The binder covers a patch of strands and adjoining loops on a twin-arginine translocation signal domain-containing protein from Faecalibacterium. The binder is a 112-residue nanobody, and it meets this surface with all three CDR loops and part of its framework. Every structure and outcome described here comes from computational prediction, and none has been measured in the laboratory.

Target sequence: MKHTPPRKISRRTFLKTGAVAAAVMACAGTLSACWVQPDGNSDIVVTEKIKTIEGVKYTMSVDIITGINFNLNAEAGEGVAAPIFDENKFSVSFYSDKKKGYYIQDAKADSFTFNKENGSCWGRISSSTVENAAGIGFVDSDFTTNDRVEVKYQLAPGKNIIWKIRLESTATTTVR

Starting nanobody: EVQLVESGGGLVQAGGSLRLSCVASGITISNNPMAWYRQPPGNERDWVATILGDSTSYADSVKGRFTVSRDNAKNTLYLQMNSLEPEDTATYYCWDNNNHIWGQGTLVTVSS

Backbone model:
Amino acid sequence: MKHTPPRKISRRTFLKTGAVAAAVMACAGTLSACWVQPDGNSDIVVTEKIKTIEGVKYTMSVDIITGINFNLNAEAGEGVAAPIFDENKFSVSFYSDKKKGYYIQDAKADSFTFNKENGSCWGRISSSTVENAAGIGFVDSDFTTNDRVEVKYQLAPGKNIIWKIRLESTATTTVR
Amino acid sequence: EVQLVESGGGLVQAGGSLRLSCVASGITISNNPMAWYRQPPGNERDWVATILGDSTSYADSVKGRFTVSRDNAKNTLYLQMNSLEPEDTATYYCWDNNNHIWGQGTLVTVSS
């Protein structure tokens, strides 16, 4: 039987924080240490639905179907390790343009599904969790493509990546 | 035509089992993120289960009783429902997250 050795990573690309050690021989796909932030800003903001970061193509899809959902699809390039995400480092916010503010901010997912083979994940905040936090019903049909879901992942203390993704027209359909 | 079609619903006594199917046509659902939702009579649609690759998650109310699975060769998503309770009475829908489409639903009625 032939074994394919893990892809070797130079020390210059080796990430040092936030990742589970199971992928220790590969750096790419870990979001924390390979991103250099200039001058005093430690947060990385992504507004594109599709973004390649350190050899991994991420597609972030969001919707508000019976709650707040995010689906982060990950496609690692040749020789690039699949990313490893810790569900406890995600937080989710929902901004409403009509409200000029957040229905919910920095909420934890009620459920989280993680594909260990490729690093894709699906996080969900139930409508009851949103309603409890916001103090109002979630099924407001006024949501539009001016509204957005913000998915934050803590790369290191004080250092985050934040996807700010506008709702798509199909993603704003309120199910009654 | 692109569609998801649920089947397998019906009337069953409490404690019984049903297996729902969601057959896709006009699209391929292999490896797509998929979910089951349900809408109890007079209520809003609720999340039941998610499948992402081989990984699954369940709402607390169904955990341990329901199992979502997929047969890629048949382009079909399944929901095995065991130990059914009257509170499980609902129309069950499948959802394809990549194509943003719903099935038409299949009614499950659980009698006490």

Numbering runs sequentially along each chain and follows no antibody scheme. All mutations are in the binder, and target residues are identified as such. Each trial is built on and compared with the template, the best design so far.

In trial 1, L52F+H100R ranks far lower than the starting design. Leu52 in CDR2 rests against target Thr113, Asn115, Ser120 and Cys121, while His100 in CDR3 hydrogen-bonds to target Thr170. Both replacements are larger, and the variant cannot be placed reliably on the target, so their effects are not separable here.

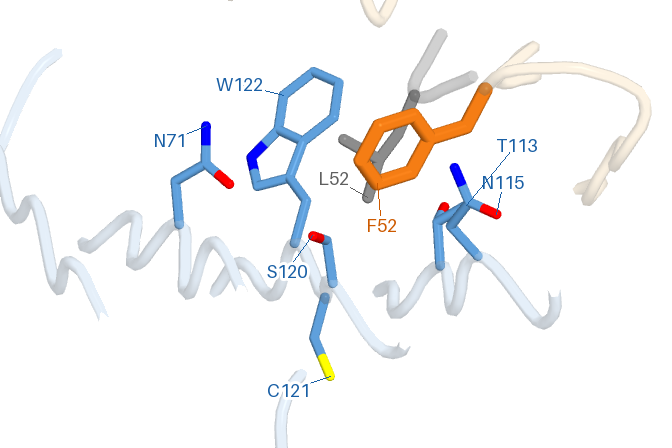
L52F is shown near target Thr113, Asn115, Ser120, Cys121 and Trp122, with the old side chain in gray, the new one in orange and target residues in blue. The close-ups each come from a single predicted structure, whose polar contacts are dashed; the discussion ignores those that don't recur across predictions.

Trial 2, T56F+N99H, gives a much poorer predicted binder. Thr56 only grazes target Thr113, and Asn99 has no consistent partner. The variant has no dependable binding mode, a result that these sparse contacts do not explain.

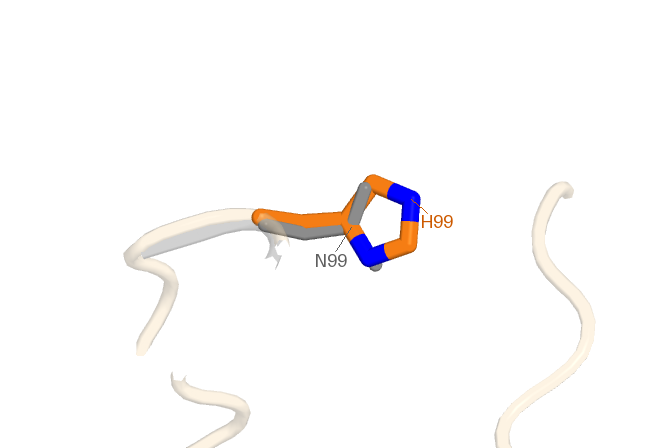
N99H is shown with the variant laid onto the template's pose, with no target residue close enough to be drawn.

G53Q+S55V, in trial 3, underperforms badly in silico. Gly53 lightly brushes target Asn115, and Ser55 hydrogen-bonds to the backbone of target Phe114. Valine lacks serine's hydroxyl, and glutamine restricts a backbone that glycine leaves flexible. Either change could account for the uncertain placement of this variant.

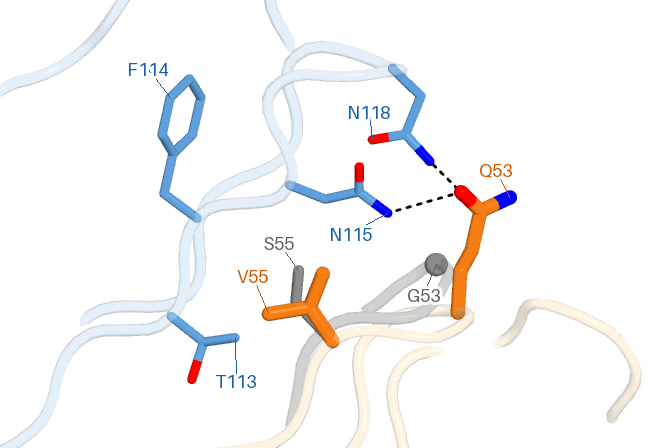
S55V and G53Q are shown beside target Thr113, Phe114, Asn115 and Asn118.

Trial 4 combines P33G+L52P+G53M+D54N and ranks far lower. In the template, Pro33 in CDR1 lies against target Asn71 and Trp122, and Asp54 sits near the like-charged target Glu117. Neutralizing Asp54 could ease repulsion, but the variant also loses the Pro33 ring and the Leu52 side chain and gains bulk at position 53. No convincing complex emerges, so any benefit is hidden.

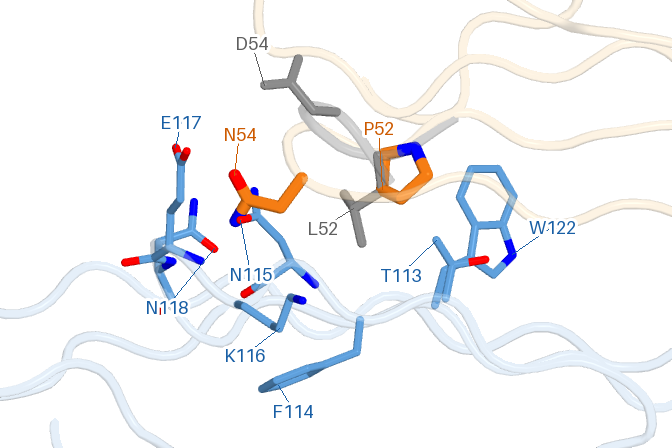
L52P and D54N are shown with the variant laid onto the template's pose, near target Thr113, Asn115, Glu117 and Trp122.

In trial 5, L52F alone is a much poorer predicted binder. This single mutation is enough to leave the binding mode unresolved. The shape of leucine probably suits the surface around target Thr113, Asn115, Ser120 and Cys121 better than a flat, rigid ring does.

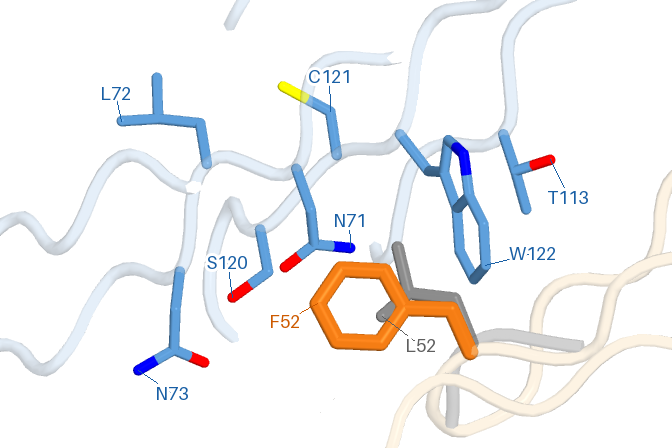
L52F is shown with the variant laid onto the template's pose, near target Thr113, Ser120, Cys121 and Trp122.

In trial 6, W95H outperforms the starting design in silico and becomes the template. Trp95 in CDR3 leans on target Ile65, which the smaller histidine hardly reaches. Elsewhere, binder Trp47 gains contact with target Trp122, Ser55 with target Thr113, and His100 with target Asp63. Binder Ala35 leaves target Trp122, and Ser57 loses its hydrogen bonds to target Phe112 and Thr113. The smaller ring may let the nanobody settle more comfortably, although this mixed exchange of contacts offers no clear explanation.

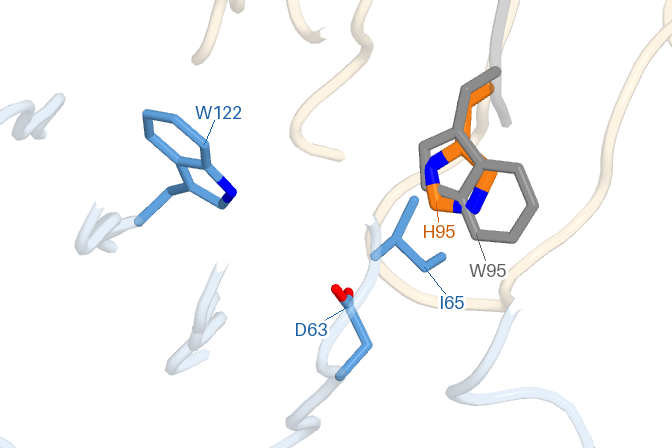
W95H is shown beside target Asp63, Ile65 and Trp122.

S55F, in trial 7, ranks far below the new template. Ser55 touches target Thr113 and hydrogen-bonds to the backbone of target Phe114. Phenylalanine lies against target Phe114 and Asn115 but cannot supply that bond, which suggests that a small polar group serves this spot better than added nonpolar surface.

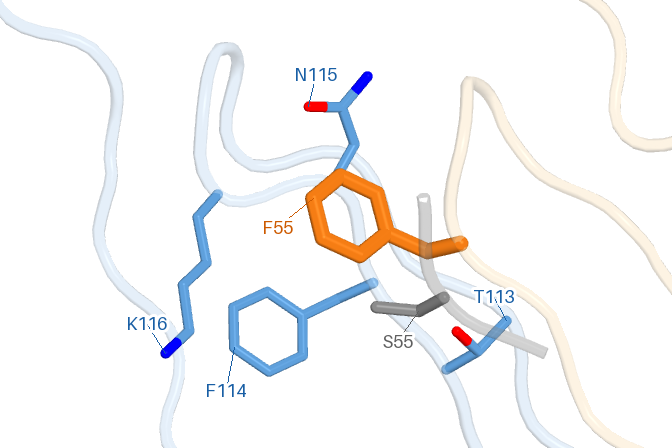
S55F is shown beside target Thr113, Phe114, Asn115 and Lys116.

With T50F+N98L, trial 8 underperforms by a wide margin in silico. Phe50 keeps threonine's contact with target Trp122 and adds one to target Thr113. Leu98 gives up asparagine's hydrogen bond to target Asn71 and only skims target Ser61. Binder His100 also leaves target Thr170 and bonds to target Ser61. Crowding at position 50 and the lost polar contact at position 98 are both plausible causes.

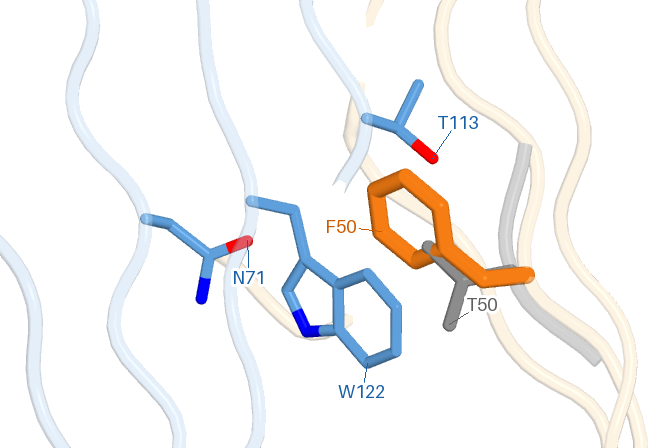
T50F is shown beside target Asn71, Thr113 and Trp122.

Trial 9, N31Q+L52D+S55R+N97I, yields a far poorer predicted binder. In the template, Asn31 is marginally in contact with target Asn118, and Asn97 rests on target Trp122. The variant puts charges at the closely fitted positions 52 and 55, and its placement is unreliable. Burying charge is costly, but no single mutation can be blamed.

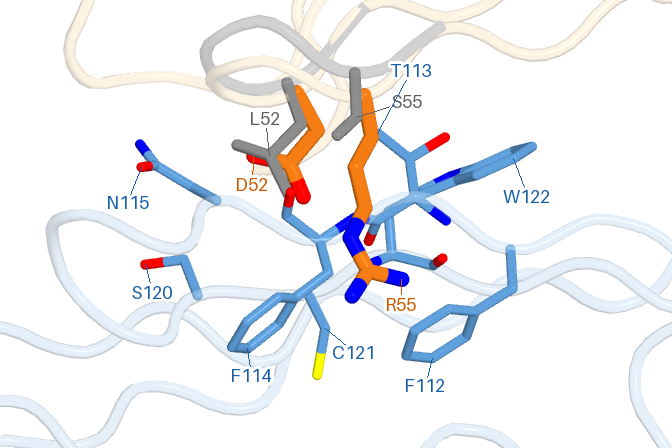
L52D and S55R are shown with the variant laid onto the template's pose, near target Thr113, Phe114, Asn115 and Trp122.

In trial 10, T50V+G53I+S55N+N98G ranks much lower. Val50 still meets target Trp122, Ile53 reaches target Asn118, and Asn55 trades the backbone bond to target Phe114 for bonds to target Thr113 and Asn115. Gly98 loses the bond to target Asn71, the nanobody shifts, and its His100 leaves target Thr170. The new CDR2 contacts apparently fail to offset these disruptions.

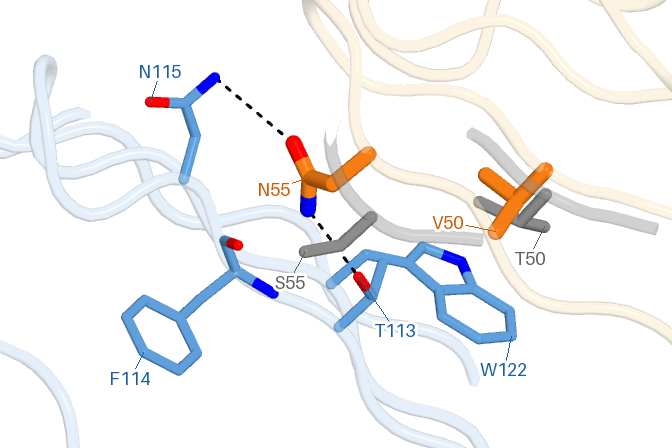
S55N and T50V are shown beside target Thr113, Phe114, Asn115 and Trp122.

S30N+T50H+T56A+N97F, in trial 11, is a better predicted binder, and all four mutations enter the template. Asn97 contacts only target Trp122, whereas Phe97 also spreads across target Ser61, Val62, Asp63, Asn69, Phe70 and Asn71. His50 adds hydrogen bonds to target Thr113 and Trp122. Position 30 remains without a steady partner, and position 56 still just grazes target Thr113.

Binder Ser57 regains its bond to target Thr113, Ala35 returns to target Trp122, and His100 bonds to target Glu168, while the three contacts gained in trial 6 disappear. The broad coverage of the strands by Phe97 is a likely contributor, although it is not tested alone.

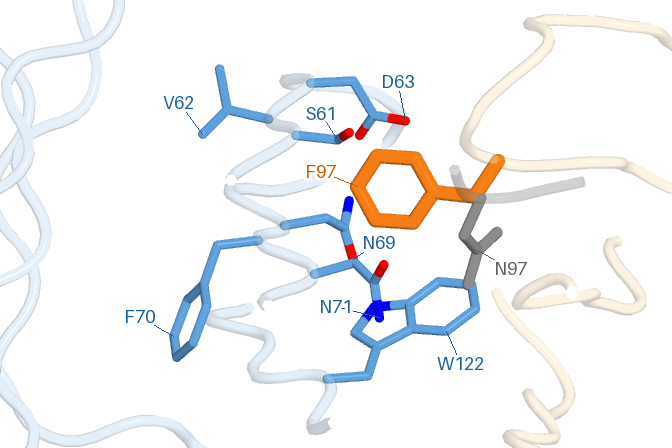
N97F is shown beside target Ser61, Val62, Asp63, Asn69, Phe70, Asn71 and Trp122.

Trial 12, N31K+H50T, ranks higher and supplies the next template. Position 31 exchanges a faint contact with target Asn118 for one with target Asn73. The restored Thr50 still touches target Trp122 but lacks histidine's hydrogen bonds. Binder Trp47 regains target Trp122 as Ala35 and Phe97 lose it. The contacts do not explain the gain, but they indicate that the His50 bonds are dispensable.

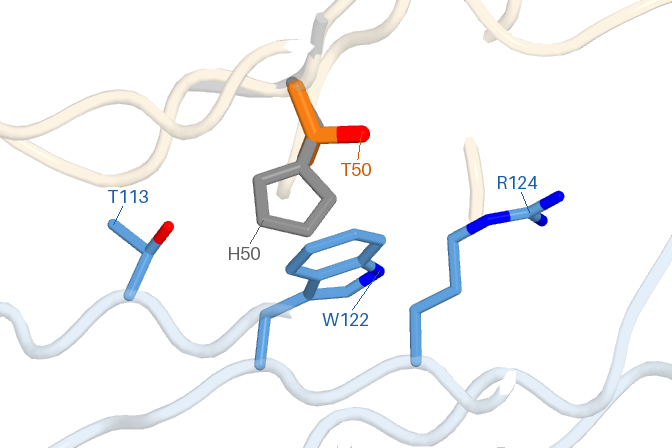
H50T is shown beside target Thr113, Trp122 and Arg124.

In trial 13, L52F+A56T+H95W+H100S underperforms heavily in silico. It replaces Leu52, which now also touches target Trp122, and reverses two earlier mutations at positions that have only light contacts. It also removes His100, which bonds to target Glu168 and lies against target Thr170 and Ala171. No trustworthy complex results, and L52F may be sufficient cause, given trial 5.

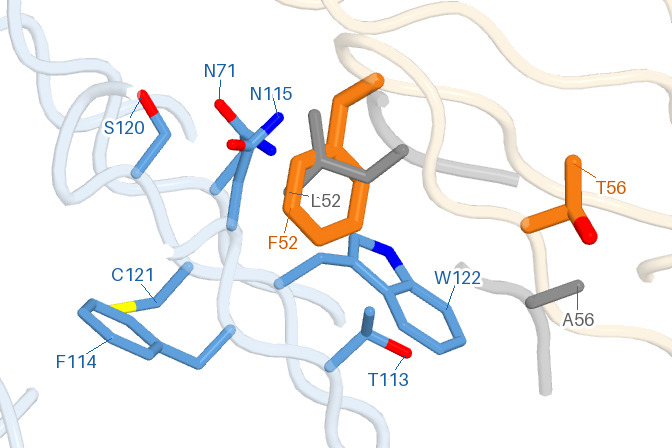
L52F and A56T are shown beside target Thr113, Asn115, Ser120, Cys121 and Trp122.

S57F makes a much poorer predicted binder in trial 14. Ser57 hydrogen-bonds to target Thr113 and the backbone of target Phe112. Phenylalanine replaces those bonds with packing against target Ser111, Phe112, Thr113 and Trp122. Binder Ser55 gains a bond to target Thr113, but Leu52 loses target Asn115. As at position 55, a bulky ring seems a poor substitute for a small hydroxyl at this strand.

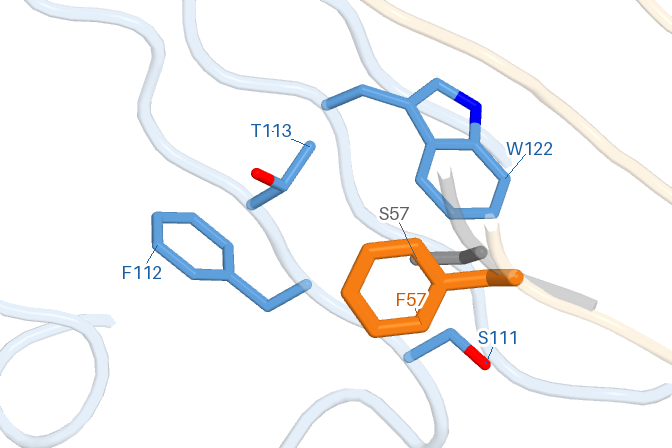
S57F is shown beside target Ser111, Phe112, Thr113 and Trp122.

In trial 15, L52F+H100E ranks far lower. Phe52 touches the same target residues as leucine, though not necessarily as comfortably. Glu100 retains none of histidine's contacts, possibly because target Glu168 repels it. Both mutations may contribute.

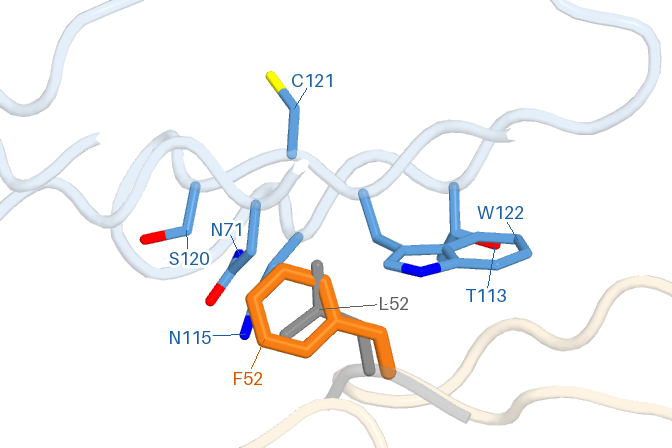
L52F is shown beside target Thr113, Asn115, Ser120, Cys121 and Trp122.

The best design overall is the template from trial 12, which carries S30N+N31K+T56A+W95H+N97F. It ranks far higher than the starting nanobody, and its interface is predicted with confidence.

Final nanobody: EVQLVESGGGLVQAGGSLRLSCVASGITINKNPMAWYRQPPGNERDWVATILGDSASYADSVKGRFTVSRDNAKNTLYLQMNSLEPEDTATYYCHDFNNHIWGQGTLVTVSS

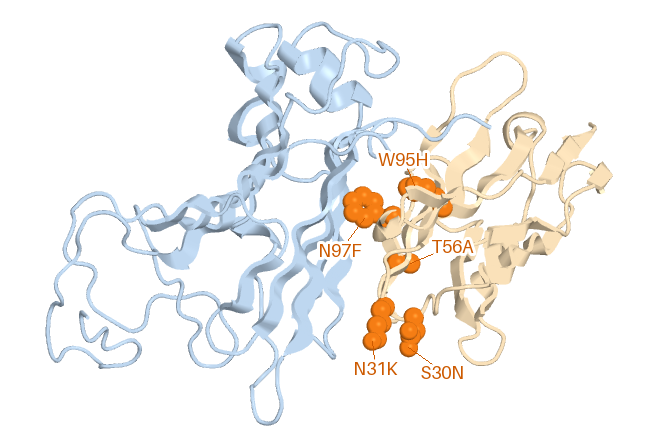
The final complex is shown with the target in pale blue, the binder in pale orange and the side chains that differ from the start as orange spheres.

For this target, the predictions favor a close-fitting CDR2 with leucine at position 52 and serines at 55 and 57. Ser57 bonds to the target strand at Phe112 and Thr113, while the backbone bond made by Ser55 in earlier templates is not evident in the final complex. Binder Pro33, Trp47, Thr50 and Leu52 surround target Trp122, and framework Tyr37 and Trp102 cover target Ile65.

In CDR3, the predictions favor histidine over tryptophan at position 95. With less direct evidence, they also favor an aromatic ring at 97 across the target strands bearing Val62 and Phe70, asparagine at 98 bonding to target Ser61 and Asn71, and histidine at 100 beside target Glu168. The clearest change to avoid is phenylalanine at position 52, 55 or 57, each of which sharply worsens predicted binding on its own. Charges at 52 or 55 and replacements of Gly53, Asn98 or His100 also fare poorly, but are tested only alongside other mutations.